The starting design is a 117-residue nanobody directed at the thiamine biosynthesis protein ThiS from unclassified Spartobacteria.

Target sequence: MIEIFLNGERRALPSVHTISDVVTALGLVPPMILIEHNGTALRRSEWPSTSISDQDRLEILQVAAGG

Starting binder sequence: EVQLVESGGGLVQPGGSLRLSCVGSGRSILFYTMGWYRQAPGQEPEFLARIAGNGVIDYADSVKGRFTISRDLAKSTVYLQMDYLKPEDTAVYYCNAEDLLYNTEAWGQGTQVTVSS

Here is the predicted structure of the unmutated complex.
């Protein structure tokens, strides 16, 4: 169990280790979101290899599927 | 925010089938985990089925094998196919949209299902 700041709100997440795990746990559709982790915009290909830690800041924006 | 409207309820004999529909408008249903719940008079609401934006499906044990959740994204609609209906399935059925990113939810108005001889 880790606690992060998701879009400025505290969120406790069980059993997550990578950005990909968070996307899956939240039921999100990868082409419809953009992610910034601790101030760094991530490409989708970076999500499986980017670790998430307690107290990290994650910004997720939902966008229309246009790209 | 998403607005939800259920339809397809009615009176059906035991052993029969119904398909409930839930049409979403305002925001894409892909942003939500969509679900079905029911409530009989004097009882707490009961979770039945859900489908996440990414397509992962979950069912309550009480309805597994008889109820099937599905969606048609082009029509912005989530369905609950209910087979082998029993009198115990009599309830108001509600569609729910949960935004797990922001921890918010929206509900439809409900549709009555009555299973009776």
């Amino acid at each position: 169990m880790i606690e992060i700041f998701l879009n400025g709100e505290r969120r406790a997440l069980p059993s997550v280790h990578t950005i990909s795990d968070v996307v899956t746990a939240l039921g999100l559709v990868p082409p419809m979101i953009l992610i910034e982790h601790n101030g760094t915009a991530l490409r989708r290909s970076e999500w499986p290899s980017t670790s998430i830690s307690d107290q990290d800041r994650l910004e997720i924006l939902q966008v229309a599927a246009g790209g | 925010e998403v607005q939800l409207v259920e339809s397809g309820g009615g009176l059906v004999q035991p052993g029969g089938s119904l398909r409930l529909s839930c049409v979403g408008s305002g925001r894409s249903i892909l942003f939500y985990t969509m679900g079905w719940y029911r409530q009989a008079p004097g009882q707490e609401p009961e979770f039945l089925a859900r489908i996440a934006g990414n397509g992962v499906i979950d069912y309550a044990d009480s309805v597994k094998g008889r109820f099937t959740i599905s969606r048609d994204l082009a029509k912005s609609t989530v369905y609950l196919q209910m087979d082998y209906l029993k009198p115990e399935d009599t309830a108001v059925y509600y569609c729910n949209a949960e935004d797990l990113l922001y921890n918010t939810e929206a509900w439809g108005q409900g549709t009555q299902v009555t299973v009776s001889s």

All structures, gains, losses and neutral results here are computed rather than measured. Residues are numbered sequentially along each chain, without an antibody scheme.

All three binder loops reach the target. In CDR1, R27 hydrogen-bonds to target Q62, L30 rests against V29 and M32, and F31 against M32 and Q62. In CDR2, G53 and N54 form backbone-to-backbone hydrogen bonds with target G27. In CDR3, L100 meets target L26, L101 meets L6, I60 and Q62, and both bond through their backbones to R11. Each round modifies the baseline, the best design so far.

Round 1 changes the binder through L to M at position 100, and its predicted affinity rises. Methionine keeps both the backbone hydrogen bond to target R11 and the contact with L26. Its flexible chain may fit that leucine more comfortably, but the unchanged contacts do not explain the gain. M100 enters the baseline.

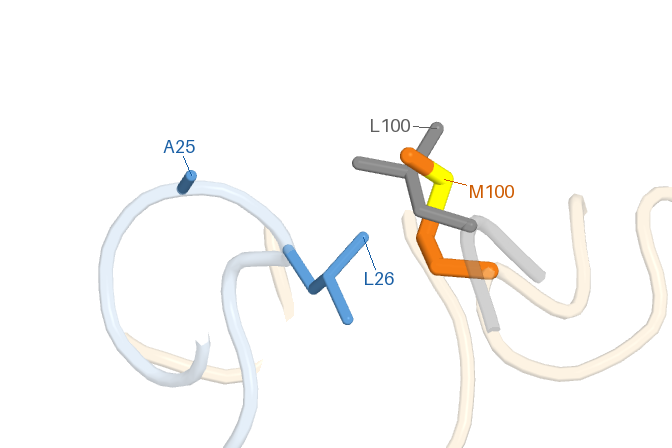
L to M at position 100 is shown beside target A25 and L26, with the old side chain gray, the new one orange and target residues blue. Throughout, dashed lines are the polar contacts of just the one model drawn; the text counts only contacts that most of the models share.

With F to L at position 31 and D to T at position 99 in round 2, predicted binding comes out far weaker than for the baseline. Before the change, binder F31 covers target M32, Q62, V63 and A64, while D99 only grazes Q62. The variant cannot be placed reliably. Losing the broad aromatic ring is a plausible cause, although the replacements are not separated. Neither is kept.

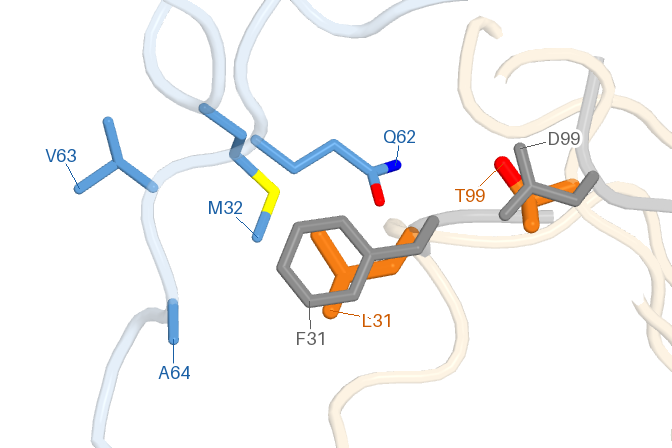
F to L at position 31 and D to T at position 99 appear with target M32, Q62, V63 and A64.

Incorporating Y to M at position 102 in round 3 is predicted to reduce affinity sharply. Binder Y102 lies against target N7 and hydrogen-bonds to it, whereas the methionine variant has no dependable binding geometry. This baseline may rely on that polar contact, which methionine is poorly equipped to replace. Tyrosine stays.

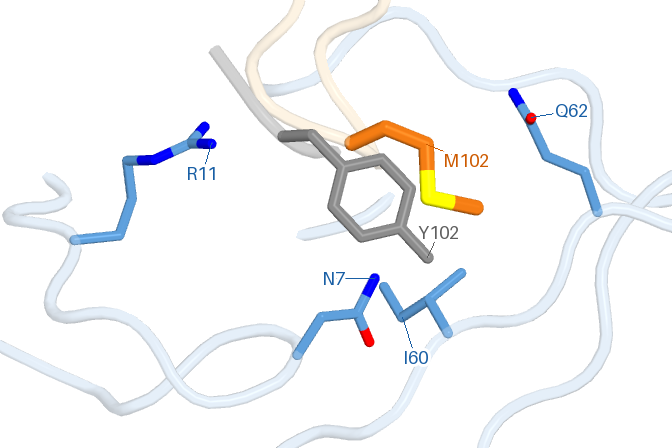
Y to M at position 102 is laid onto the earlier pose, near target N7, R11, I60 and Q62.

Round 4, F to Y at position 31 with A to S at position 52, gives what is expected to be a worse binder. Y31 adds a hydrogen bond to the backbone of target V63 but gives up packing against V63 and A64. S52 touches target G27 as alanine does. The hydroxyl may not repay the cost of shedding water, though the serine could also contribute. The baseline stands.

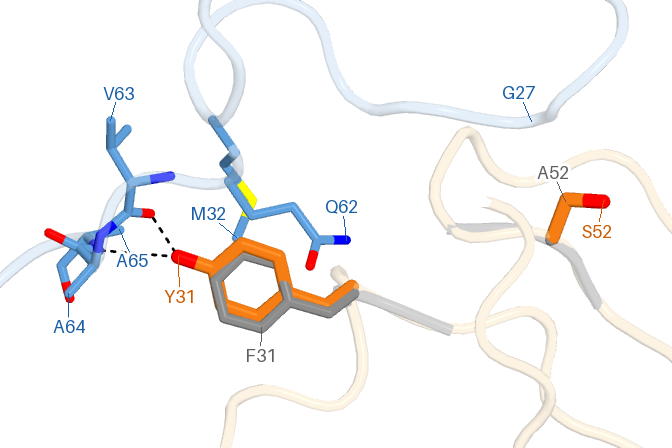
F to Y at position 31 and A to S at position 52 appear with target G27, M32 and Q62 through A65.

Round 5 modifies the binder through N to D at position 103, and its computed affinity falls steeply. N103 only brushes target R11, and the variant yields no trustworthy pose. An acid near arginine might seem favorable, and so slight a contact does not account for the loss. Asparagine is retained.

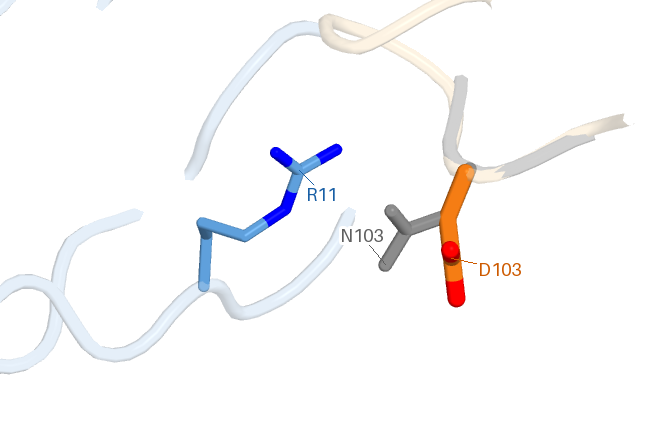
N to D at position 103 is superimposed on the earlier pose beside target R11.

With D to N at position 99 and L to V at position 101 in round 6, modelled binding comes out stronger. Binder N99 turns a marginal contact with target Q62 into a hydrogen bond, plausibly because an amide can donate as well as accept. The smaller V101 keeps target L28, I60 and Q62 but loses L6 and the backbone bond to R11. Elsewhere, binder R27 releases target Q62, and Y102 leaves N7. The pair becomes the baseline despite these losses, with neither replacement earning the credit alone.

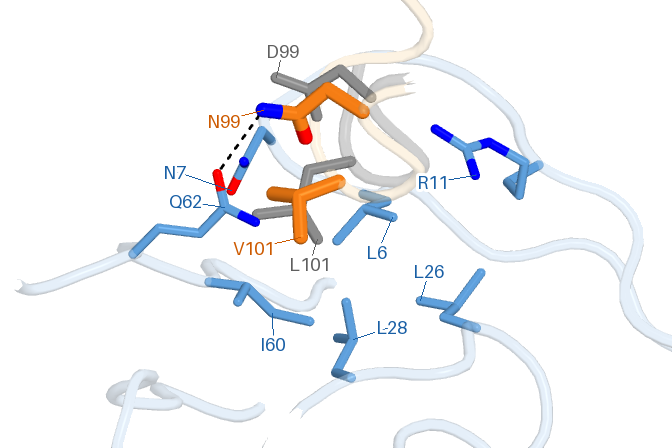
L to V at position 101 and D to N at position 99 are shown among target L6, R11, L28, I60 and Q62.

Incorporating Y to T at position 102 in round 7 leaves predicted affinity about the same. Binder Y102 now leans on target Q62, while threonine makes only a glancing contact with R11. The contrast with round 3 suggests that the ring matters less once its N7 contact is gone, or that a small polar residue suits the site better than methionine. The baseline keeps Y102.

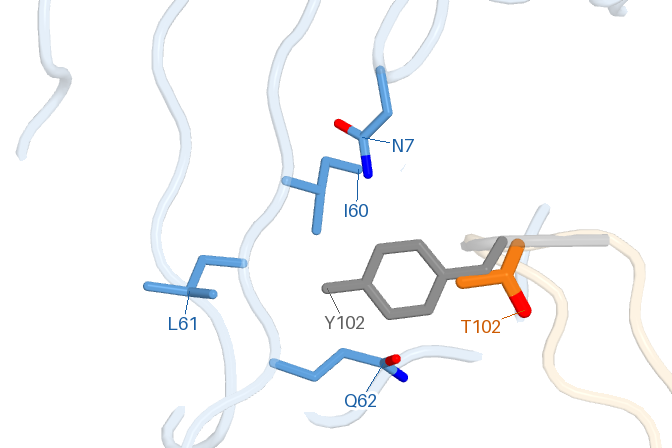
Y to T at position 102 is drawn with target N7, I60, L61 and Q62.

Round 8 pairs S to T at position 28 with E to Q at position 98, and the prediction is a better binder. Binder residue 28 skims target M32 before and after, and residue 98 has no persistent target contact in either form. The added methyl group or the removed charge might influence loop shape, but the contacts offer no explanation. Both replacements are carried forward.

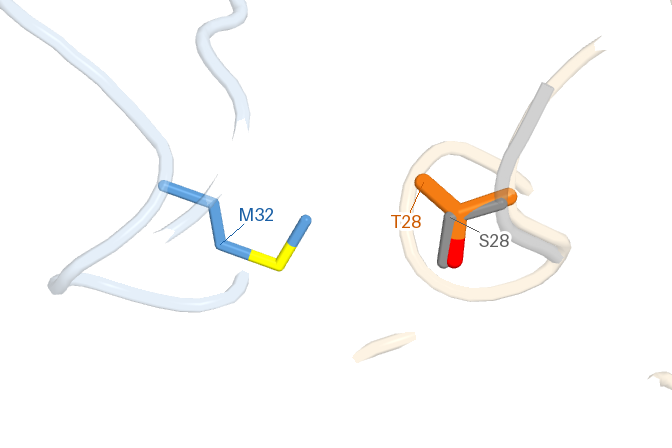
S to T at position 28 is shown next to target M32.

Round 9 alters the binder through V to R at position 56 and M to F at position 100, and its predicted affinity drops greatly. R56 gains a hydrogen bond to the backbone of target T24, and F100 preserves the contacts with R11 and L26. Binder V101 and N103 also gain bonds to target N7 and E9, respectively. These additions leave the loss unexplained, although a rigid ring may fit beside L26 less well than methionine. Both replacements are dropped.

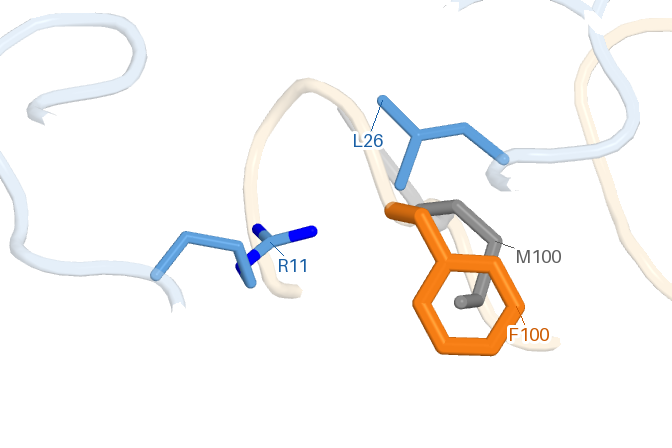
M to F at position 100 appears with target R11 and L26.

With F to Y at position 31 and T to V at position 33 in round 10, computed binding is weaker than for the baseline. Y31 extends its packing to target A64 and bonds to the backbones of V63, A64 and A65. Binder residue 33 remains at the fringe of target L26, and N103 gains a bond to E9. Extra hydrogen bonds again bring no advantage, perhaps because they merely replace bonds to water. The baseline is unchanged.

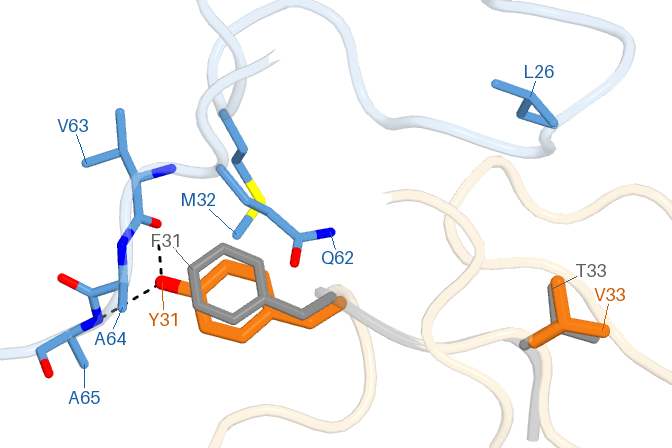
F to Y at position 31 and T to V at position 33 are drawn with target L26, M32 and Q62 through A65.

Incorporating F to S at position 31 and Y to L at position 102 in round 11 is expected to reduce affinity severely. In the baseline, F31 covers target M32, Q62 and V63, while Y102 contacts Q62 and bonds to its backbone. The variant's placement is uncertain. Serine offers little nonpolar surface and leucine has no hydroxyl, so either could contribute, and neither is adopted.

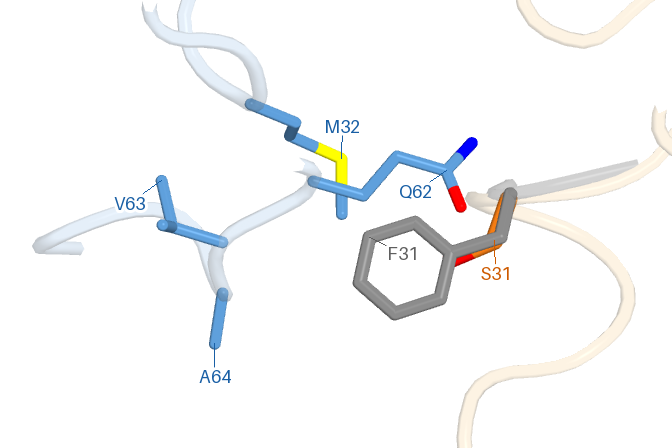
F to S at position 31 is overlaid on the earlier pose with target M32, Q62, V63 and A64.

Round 12, R to H at position 27 with G to Q at position 53, is modelled as a worse binder. Neither residue at binder position 27 engages the target steadily. Q53 keeps the backbone bond with target G27 and reaches V29, but binder A52 loses its contact with G27. New bonds form from binder V101 to target N7 and from N103 to E9. A side chain at 53 may disturb the close approach of CDR2. The pair is set aside.

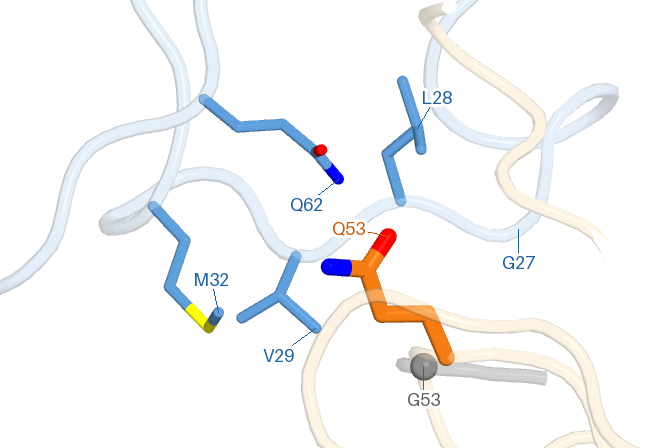
G to Q at position 53 is shown with target G27, L28, V29, M32 and Q62.

Round 13 changes the binder through T to M at position 33 and N to Y at position 54, and its predicted affinity falls far below the baseline. Binder T33 scarcely reaches target L26, whereas N54 sits against G27 and shares a backbone bond with it. No reliable pose emerges for the variant. Both new side chains are larger and could crowd this part of the interface. Neither is kept.

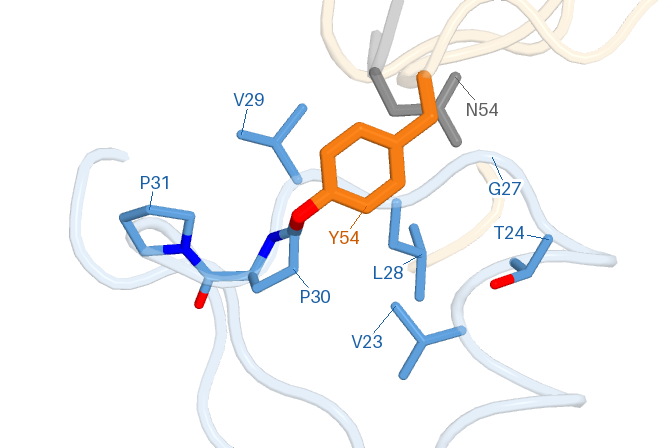
N to Y at position 54 appears with target V23, T24 and G27 through P31.

With V to Y at position 101 and Y to E at position 102 in round 14, predicted binding comes out far weaker. Baseline V101 nestles against target L28, I60 and Q62, with its backbone again bonded to R11, and Y102 engages Q62. The variant cannot be positioned with confidence. Tyrosine may be too large for the valine's site, and glutamate puts a charge in place of a ring. The baseline stands.

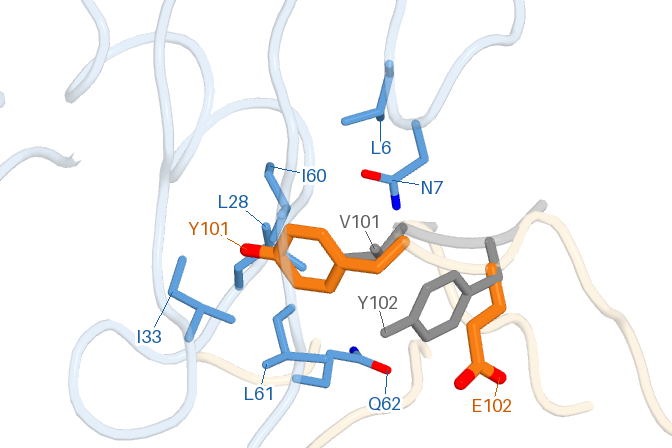
V to Y at position 101 and Y to E at position 102 are laid onto the earlier pose near target L6, N7, L28, I60 and Q62.

Incorporating F to Y at position 31 and V to I at position 101 in round 15 lowers computed affinity. I101 reproduces the valine's contacts, Y31 trades packing on target V63 for a bond to its backbone, and binder Y102 loses its bond to Q62. Tyrosine at 31 has now accompanied a decline with three different partners, which implicates the hydroxyl without isolating it. The pair is discarded.

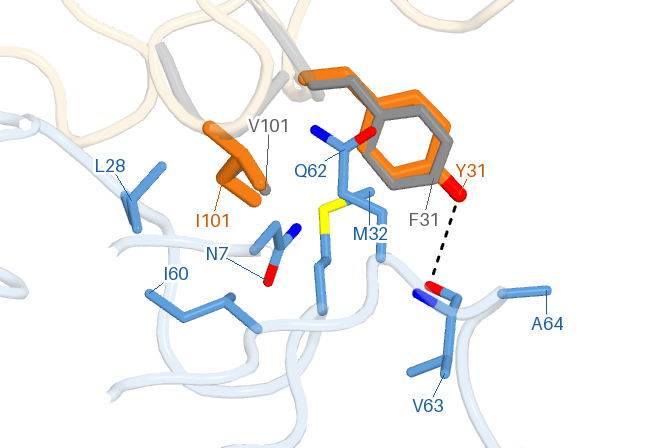
V to I at position 101 and F to Y at position 31 are shown with target L28, M32, I60, Q62 and V63.

Round 16 combines L to I at position 30 with F to M at position 31, and the expected result is a poorer binder. I30 keeps target V29 but loses M32. M31 retains M32 and the backbone bond to Q62, and reaches A64, but no longer packs against Q62 or V63. Both residues remain nonpolar, suggesting that shape matters as well as hydrophobicity. Neither is carried forward.

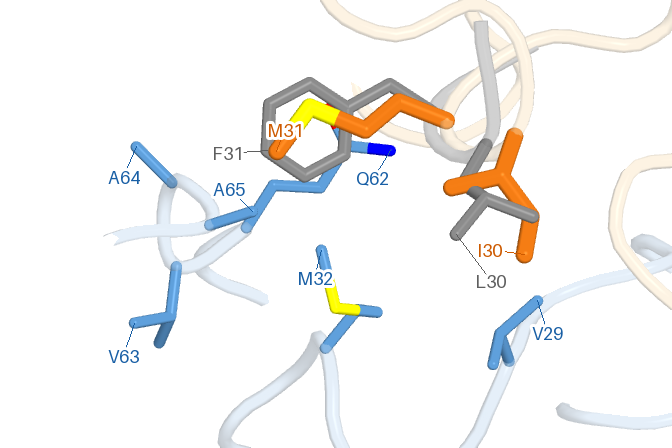
F to M at position 31 and L to I at position 30 appear with target V29, M32 and Q62 through A65.

The best design overall is that of round 8, which differs from the start by T28, Q98, N99, M100 and V101. It is predicted to bind far better than the starting design, and its interface is modelled with confidence.

Final binder sequence: EVQLVESGGGLVQPGGSLRLSCVGSGRTILFYTMGWYRQAPGQEPEFLARIAGNGVIDYADSVKGRFTISRDLAKSTVYLQMDYLKPEDTAVYYCNAQNMVYNTEAWGQGTQVTVSS

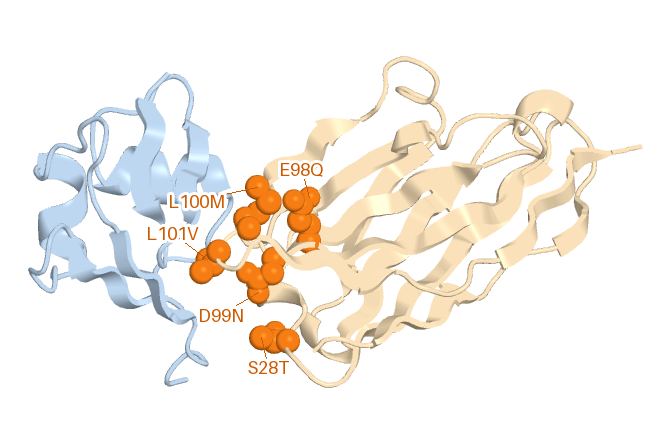
The whole final complex shows the target in pale blue and the binder in pale orange, with side chains that differ from the start as orange spheres.

For this target, the predictions favor closely fitted nonpolar side chains supported by backbone hydrogen bonds. In CDR1, they favor leucine at binder position 30 against target V29 and M32, and phenylalanine at 31 across M32, Q62 and V63. Every variant lacking F31 fares worse, although each carries a second replacement. In CDR2, the compact A52, G53 and N54 appear to suit a close approach to target G27.

In CDR3, the preferred arrangement has a flexible methionine at 100 against target L26, and an amide at 99 bonded to Q62 together with a small aliphatic residue at 101 against L28 and I60. The backbones of 100 and 101 bond to target R11, beside a neutral asparagine at 103. Tyrosine at 102 engages Q62, though threonine is tolerated in one baseline. T28 and Q98 are favored as a pair despite little direct contact.

The predictions argue against aspartate at 103, against methionine at 102 in the setting tested and, less directly, against bulky replacements at 53, 54, 100 and 101. They also discourage pursuing hydrogen bonds for their own sake, since several variants that add them are predicted to bind more weakly.